Antibody Fv mutants against a TraQ family protein

The target is a TraQ conjugal transfer family protein from Aureivirga.

Target sequence: MRKYMIYLVLSVLFLMSCNSDDENPNFSITASYYQNIIVNTDTEIEVLIIPVENSIDSVYYYSYQLNGAGQVRIKDGDELQPGDEFETERLTSAFIFTPTQLGANYLNFTIHNNNSSREFEIFYDVIAE

Starting Fv, with heavy chain (HC) and light chain (LC) each numbered sequentially: VH: EVQLVESGGGLVKPGGSLKLSCTASGFIFKIWDMSWVRQTPEKRLEWVAFISKGGSKKYYPDTVKGRFTISRDNAENTLYLQMSSLKSEDTAIYYCARLQAKTLAYWGLGTTLTVSS VL: DIQMTQSPSSLSASLGGRVTITCKASQDISFRLAWYQHKPGKGPRLLIHYATSLQPGIPSRFSGSGSGRDYSFSISNLEPEDVATYYCLQFYSGFSFGAGTKLELK

Folding the sequences together gives this model.
């Protein structure tokens, strides 16, 4: 029986993403994911967008880059290629990462609207079954 | 479609000054960090300036620090490079580039600066 | 400053062949490396980001690999459109480019 270790990242604010944003951003993000994951096994990434009070932006764009190997798709949806944009009006979005390379994998997400952009990076330790 | 169009290149004598412009279209300019990169006659690529999306953070390599100033006008979707105390070593094709995911993802067509007596 | 040593400076290869270009960093850059294609009269084109991520619209015959200080870029099934100069870029600390590799077809 496999043991799962759950890491909950309560908030990924702009300062933690190493972005050089010098404007007041009009949203923040929180991401939830596992860091120790199993090769060839689906793992979920859940992202919550928290708009500032009175934000007029309703559309958000996601894209990713990967150092490692695997597939990223929208949960219950299509595969994304690195650099492809996923457009949504939802504040909560879920993605599935299926790693195919053991060891360190890095997944960088960029999220933007018409007024701000944010980035965050996930480090994965991918292990054998 | 992301488009970046540089202008303002030309022939300048050593010690002179020149201001390059880069007009952006096809994307929301104000939310992206920008850079200038040059290609020397020897076909080397050299980073020369960075500016944050809001304009408050600017970085330069030592080779141009104090002589070059990057700036942007987010209302006009335009990036600038003010160059002064120009040297023959500054002769190059100058490109503006948009950052995404920490690298230079989109580049313009370039504008040529020649510094010669 | 991080120095990038790119090899070779030039290549000549046949249609349908395979070439490999390498970049060595002066320190560990933790996969913060990109590969660009540059053709005269155009701006450089991002091919591979984060050492291994093939960008949208780039054919799968392009690939990247490597870790630490040592990185490789390969083109398989060479086509005439691949005639260009190729550059690596580290973005771990500032930006530093390799010297470039000019690819020609025989």
């Amino acid at each position: 029986m496999r043991k799962y270790m759950i890491y909950l990242v309560l908030s990924v604010l702009f300062l933690m993403s190493c972005n050089s944003d010098d404007e007041n951003p009009n949203f923040s993000i929180t991401a939830s994911y596992y860091q120790n994951i199993i090769v060839n096994t689906d793992t979920e990434i859940e992202v919550l967008i928290i708009p500032v009070e009175n934000s007029i932006d309703s559309v958000y764009y996601y894209s990713y880059q990967l150092n490692g190997a695997g597939q990223v798709r929208i949960k219950d949806g299509d595969e994304l290629q690195p650099g492809d944009e996923f457009e949504t009006e939802r504040l909560t979005s879920a993605f599935i990462f299926t790693p195919t390379q053991l060891g360190a994998n890095y997944l960088n997400f960029t999220i933007h609207n018409n007024n701000s952009s944010r980035e965050f990076e996930i480090f994965y330790d991918v292990i054998a079954e | 479609e992301v488009q970046l169009v540089e202008s303002g290149g030309g022939l300048v004598k050593p010690g002179g000054s020149l201001k390059l412009s880069c007009t952006a279209s096809g994307f929301i300019f104000k939310i992206w960090d920008m850079s200038w990169v040059r290609q020397t006659p020897e076909k080397r690529l050299e980073w020369v300036a960075f500016i944050s999306k809001g304009g408050s953070k600017k970085y330069y390599p030592d080779t141009v620090k104090g002589r070059f100033t990057i700036s942007r006008d987010n209302a006009e979707n335009t990036l600038y490079l003010q160059m002064s105390s120009l040297k023959s070593e500054d002769t190059a094709i100058y490109y503006c580039a948009r950052l995404q995911a920490k690298t230079l993802a989109y580049w313009g067509l370039g504008t040529t600066l020649t510094v010669s007596s | 400053d991080i120095q990038m040593t790119q090899s070779p400076s030039s290549l000549s290869a046949s249609l349908g062949g395979r070439v490999t270009i390498t970049c060595k960093a002066s320190q560990d850059i933790s996969f913060r490396l990109a590969w660009y294609q540059h053709k005269p009269g155009k701006g450089p084109r991002l091919l591979i980001h984060y050492a291994t991520s093939l960008q949208p619209g780039i054919p799968s015959r392009f690939s990247g690999s490597g870790s630490g200080r040592d990185y490789s870029f390969s083109i398989s099934n060479l086509e005439p459109e691949d005639v260009a100069t190729y550059y690596c870029l580290q973005f771990y600390s500032g930006f530093s480019f390799g010297a470039g590799t000019k690819l020609e077809l025989k």

All structures and binding effects described here are computed, not measured.

1. The mutant carrying HC I28L, HC I31F, HC A101G and LC S53R is predicted to bind far more weakly than the starting design. In the starting design, HC Ile28 rests against target Asn114, HC Ile31 lies against target His112, Asn115 and Ser116, and the HC Ala101 backbone hydrogen-bonds to target Glu119. The mutant cannot be placed reliably on the target, so no single mutation can be blamed.

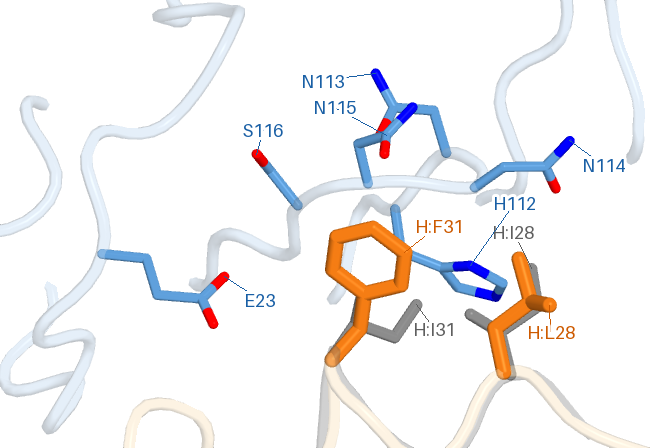
HC I31F and I28L, overlaid on the starting pose near target His112 to Ser116, with old side chains gray, new ones orange and target residues blue. In every panel, a dashed line is a polar contact in that particular model; the text follows the consensus of the predictions, so the two can differ.

2. HC L99I, in CDR-H3, leaves predicted binding about the same. Neither side chain makes lasting contact with the target. Elsewhere, HC Lys30 loses its contacts with target Asn115 at no evident cost. The starting design remains the running best.

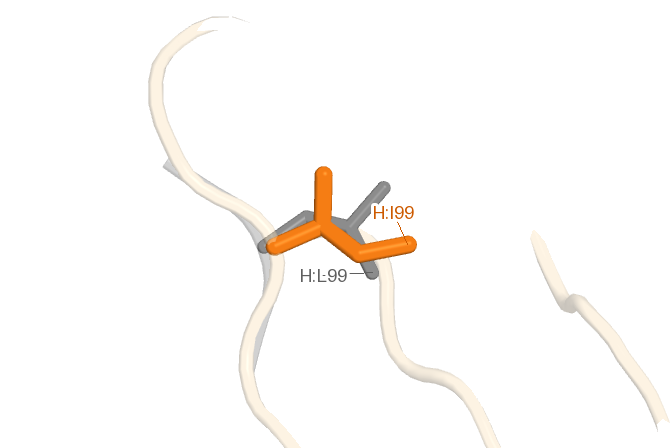
HC L99I, with no target residue close enough to be drawn.

3. Together, HC I31P and HC Q100Y are predicted to boost binding greatly. In CDR-H1, proline keeps the backbone hydrogen bond to target Ser117 and trades contact with target His112 for Asn114. In CDR-H3, tyrosine retains glutamine's hydrogen bond to target Ser63 and adds packing against target Ser63, Gln65 and Thr110, a strand surface that plausibly suits a flat ring. CDR-H2 also gains hydrogen bonds to target Glu23. The effects of the two mutations cannot be separated, and both enter the running best.

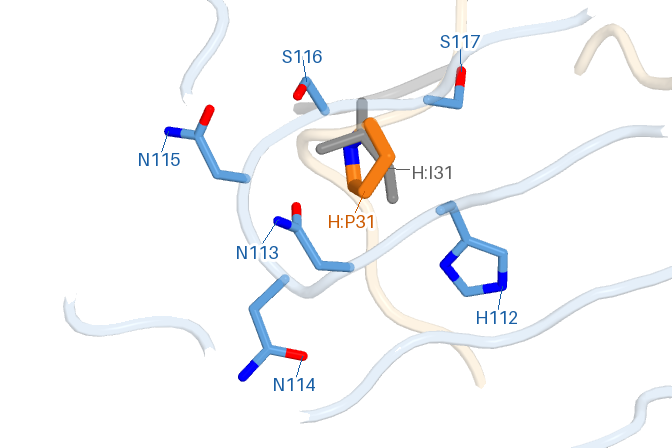
HC I31P beside target His112 to Ser117.

4. With HC G54D, computed binding goes down. The aspartate hydrogen-bonds to the backbone of target Glu23 but brings a negative charge close to target Asp22, and HC Ser52, Gly55 and Ser56 lose hydrogen bonds to target Glu23. Repulsion probably unsettles CDR-H2 on this acidic stretch.

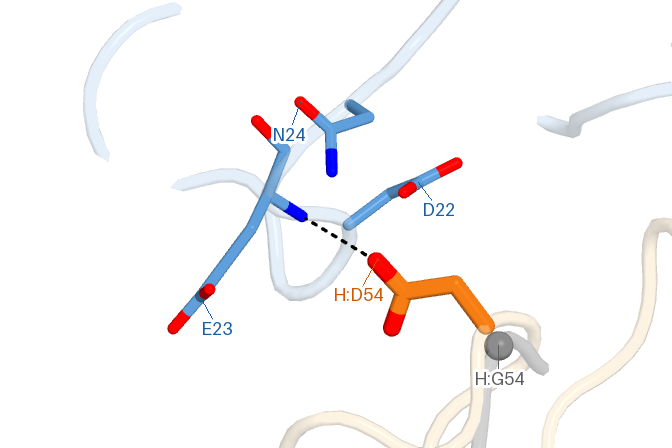
HC G54D with target Asp22, Glu23 and Asn24.

5. A mutant combining HC P31I, HC G54S, HC Y100N and LC F31Y is expected to be a much weaker binder than the running best. HC Asn100 keeps none of the tyrosine's contacts, and CDR-H2 loses hydrogen bonds to target Glu23. New bonds, including HC Ser54 to target Asp21, do not compensate. Loss of the ring is a plausible cause, though it is not isolated.

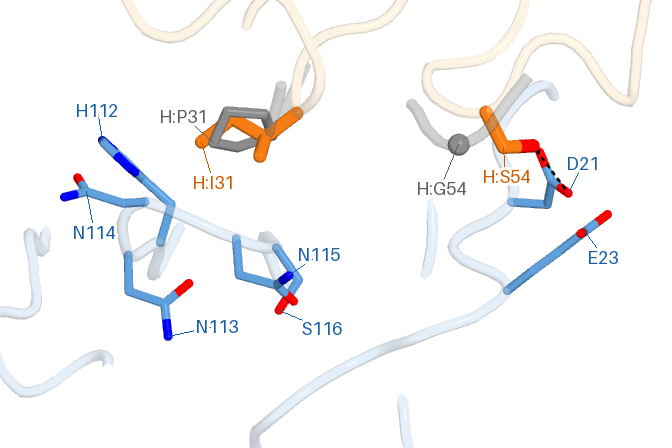
HC P31I and G54S with target Asp21, Glu23 and His112 to Ser116.

6. HC P31S is predicted to diminish binding. Serine hydrogen-bonds to the backbone of target Asn113, Asn115 and Ser116, but gives up proline's packing against target Asn114 and Asn115, and HC Lys30 also comes off target Asn115. Close packing seems to be worth more here than extra hydrogen bonds, which must compete with water.

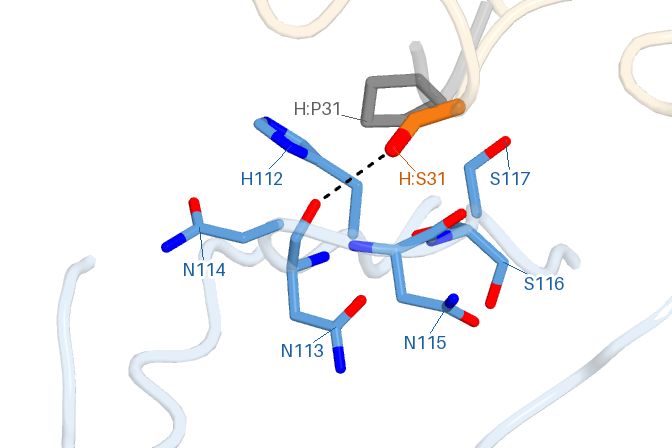
HC P31S next to target His112 to Ser117.

7. Predicted binding is essentially unchanged by LC F31Y in CDR-L1. Either ring sits against target Asn67 and Tyr106. The added hydroxyl bonds to target Glu121 without apparent benefit, and the running best keeps phenylalanine.

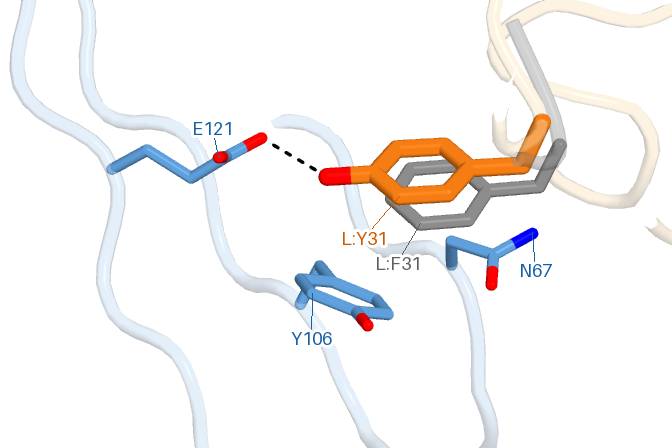
LC F31Y with target Asn67, Tyr106 and Glu121.

8. With HC P31F, computed binding goes down sharply. Proline fits against the target loop at Asn114 to Ser116, whereas the mutant has no dependable binding pose. The phenyl ring may be too bulky for this site.

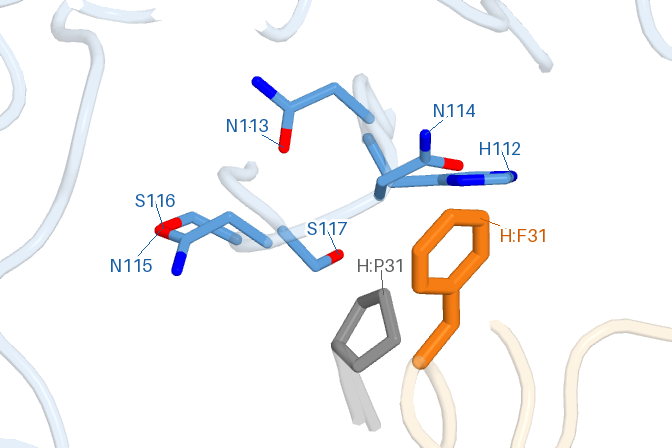
HC P31F near target His112 to Ser117.

9. The HC mutations P31I, S52T, K57S and Y100Q give a mutant predicted to bind far more weakly. HC Gln100 still hydrogen-bonds to target Ser63 but lacks the ring's packing. HC Ser57 forfeits lysine's salt bridge to target Asp21, and CDR-H2 hydrogen bonds shift from target Glu23 to Asp22. Any of these changes could contribute.

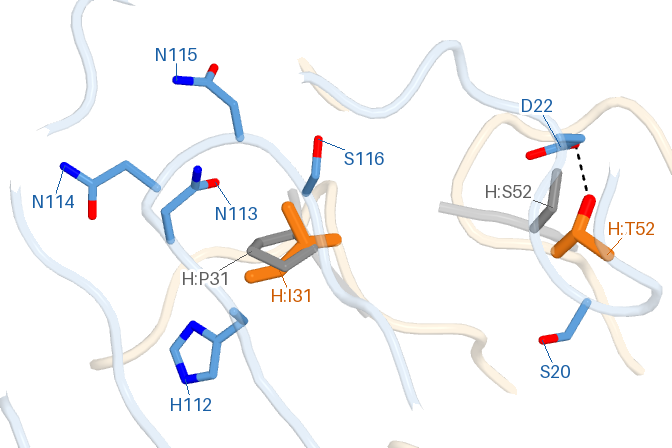
HC P31I and S52T with target Ser20, Asp22 and His112 to Ser116.

10. For HC P31R, predicted binding is much weaker. No reliable pose emerges to show what replaces proline's loop contacts. Arginine and phenylalanine differ in chemistry but are both large, which suggests a size limit at this position.

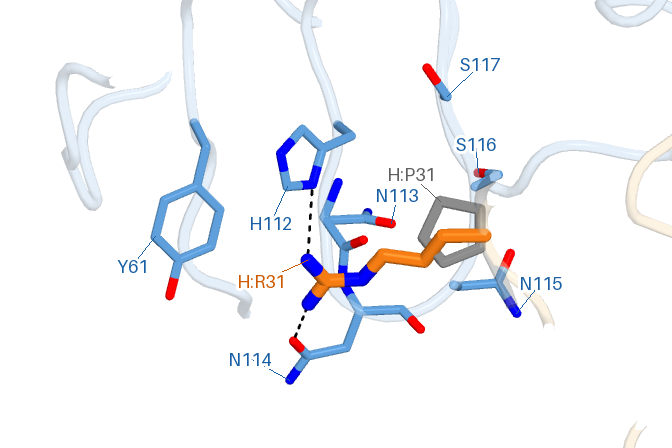
HC P31R with target Tyr61 and His112 to Ser117.

11. Combining HC K30R, HC P31I, HC W32Y and LC F31Y is predicted to diminish binding greatly. HC Trp32 covers target Thr110, His112 and Ser117, while the smaller tyrosine only grazes target Glu85 and His112. HC Arg30 exchanges packing against target Asn115 for a hydrogen bond to the target Asn114 backbone. Losing the broad indole ring is a likely cause, although the other mutations may share in it.

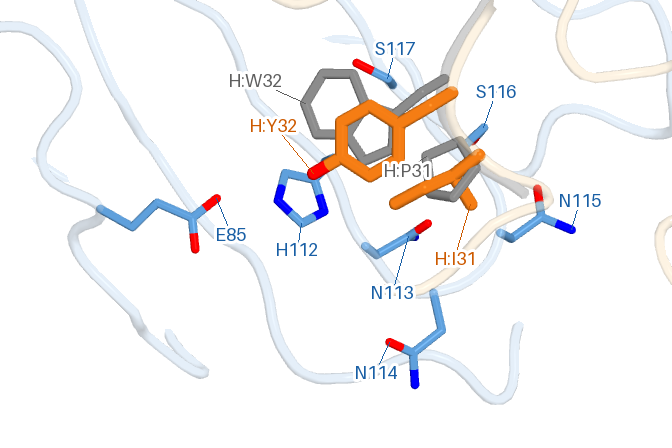
HC P31I and W32Y with target Glu85 and His112 to Ser117.

12. The mutant with HC I28T, HC P31F, HC K57S and LC F31Y is expected to be a far weaker binder. Its placement is too uncertain to tell what becomes of the old contacts, including HC Ile28 on target Asn114. HC P31F behaves similarly alone in mutant 8 and could be enough to explain the result.

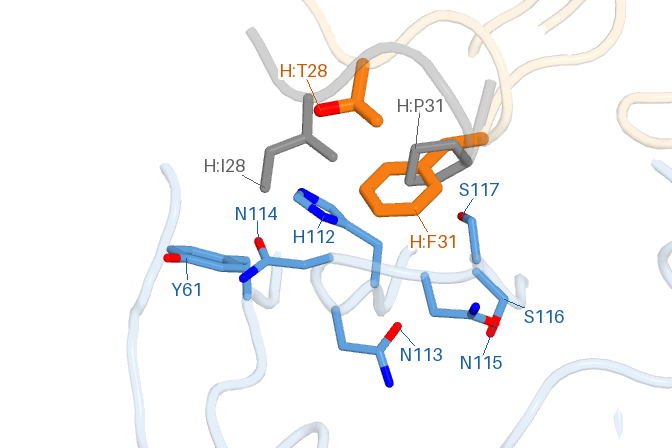
HC P31F and I28T with target Tyr61 and His112 to Ser117.

13. With LC Y50F in CDR-L2, computed binding goes up. Removing the hydroxyl costs a hydrogen bond to target Asn108, but the ring stays against target Gln65 and Asn108 and now also meets target Tyr106. The backbone bond to target Asn67 persists, and LC Thr52 gains a hydrogen bond to the same residue. The ring may settle better without a polar tip to accommodate. This mutation joins HC I31P and Q100Y in the running best.

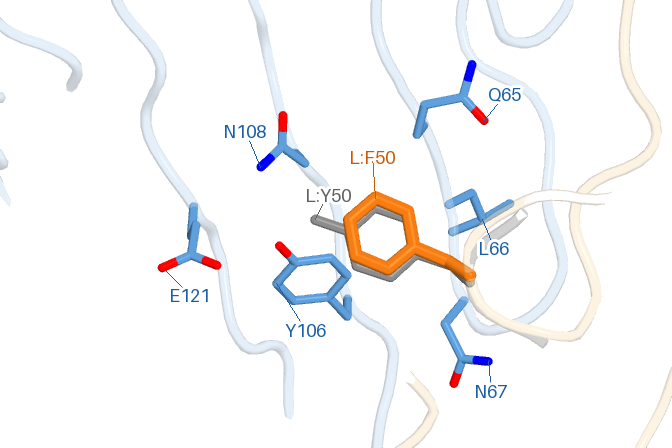
LC Y50F among target Gln65, Leu66, Asn67, Tyr106, Asn108 and Glu121.

14. For the combination of HC P31I, HC W32Y, HC Y100Q and LC F31Y, predicted binding is far weaker. The mutant has no trustworthy pose, so its contacts are unknown. It replaces both HC Trp32 and HC Tyr100, the two rings lying against target Thr110, which may remove too much packing.

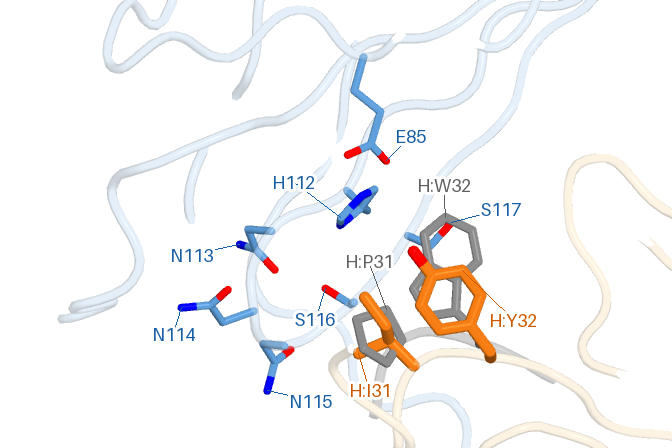
HC P31I and W32Y near target Glu85 and His112 to Ser117.

15. The mutant carrying HC P31I, HC T103G, LC L54G and LC P56A is predicted to bind more tightly. HC Ile31 lies against target His112, Asn115, Ser116 and Ser117. LC Ala56 replaces proline's packing against target Pro82 and Gly83 with a backbone-to-backbone hydrogen bond to Pro82, plausibly through the amide hydrogen that proline lacks. Like the residues they replace, the two glycines make little or no contact, though they may let the loops adjust: HC Tyr100 now reaches target Gly83, and LC Thr52 switches its bond to the target Leu66 backbone. No mutation can be credited alone, and all four enter the running best.

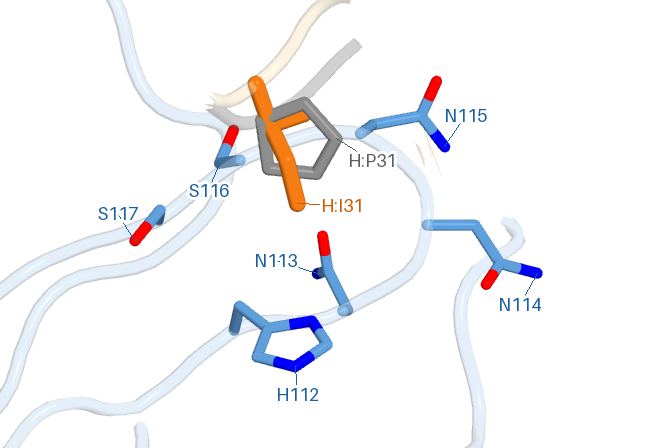
HC P31I alongside target His112 to Ser117.

16. HC I31F is predicted to diminish binding severely. Isoleucine's fit against target His112 and Asn115 to Ser117 gives way to a complex with no reliable pose. As in mutant 8, the ring is probably too large for the site.

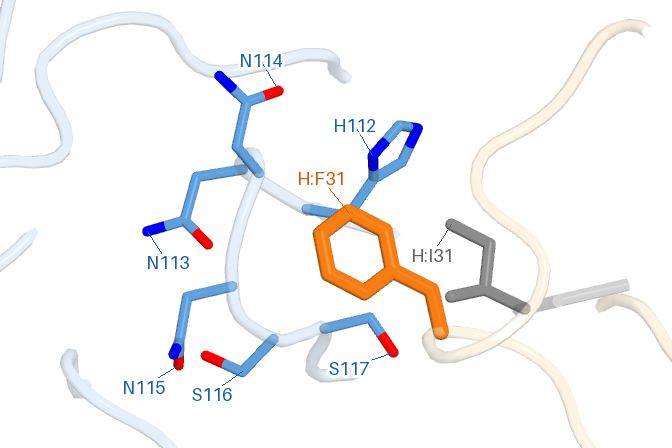
HC I31F with target His112 to Ser117.

The best design overall is mutant 15, which is predicted to bind far more tightly than the starting design and has a confidently modelled interface. It carries HC Q100Y, HC T103G, LC Y50F, LC L54G and LC P56A, with HC position 31 back at its original isoleucine.

Final sequences: VH: EVQLVESGGGLVKPGGSLKLSCTASGFIFKIWDMSWVRQTPEKRLEWVAFISKGGSKKYYPDTVKGRFTISRDNAENTLYLQMSSLKSEDTAIYYCARLYAKGLAYWGLGTTLTVSS VL: DIQMTQSPSSLSASLGGRVTITCKASQDISFRLAWYQHKPGKGPRLLIHFATSGQAGIPSRFSGSGSGRDYSFSISNLEPEDVATYYCLQFYSGFSFGAGTKLELK

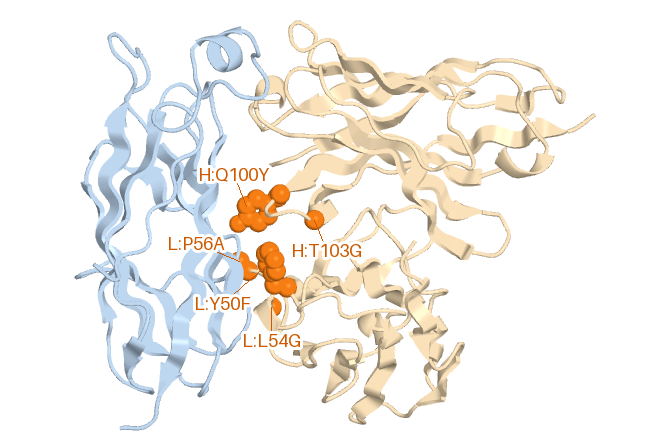
The whole final complex, with the target pale blue, the binder pale orange and side chains that differ from the start shown as orange spheres.

For this target, the predictions favor aromatic rings laid across the largely polar strands: HC Tyr100 on target Ser63, Gln65 and Thr110, HC Trp32 on target Thr110, His112 and Ser117, and LC Phe50 on target Gln65, Tyr106 and Asn108. Of these, only the preference for phenylalanine over tyrosine at LC 50 rests on a single mutation. LC 31 accepts either of those rings. At HC 31, the target loop around Asn115 is best matched by a compact nonpolar side chain, isoleucine or proline.

Around this core, the modelled interface pairs HC Lys102 with target Glu119 and LC Arg32 with target Glu121. The serines and glycines of CDR-H2 hydrogen-bond to target Asp22, and the LC Ala56 backbone bonds to target Pro82. The predictions disfavor phenylalanine, arginine and, less strongly, serine at HC 31, as well as a negative charge at HC 54 and combinations that shrink HC Trp32 or HC Tyr100. An extra hydroxyl hydrogen bond brings no predicted gain in any of the single mutants that compare it.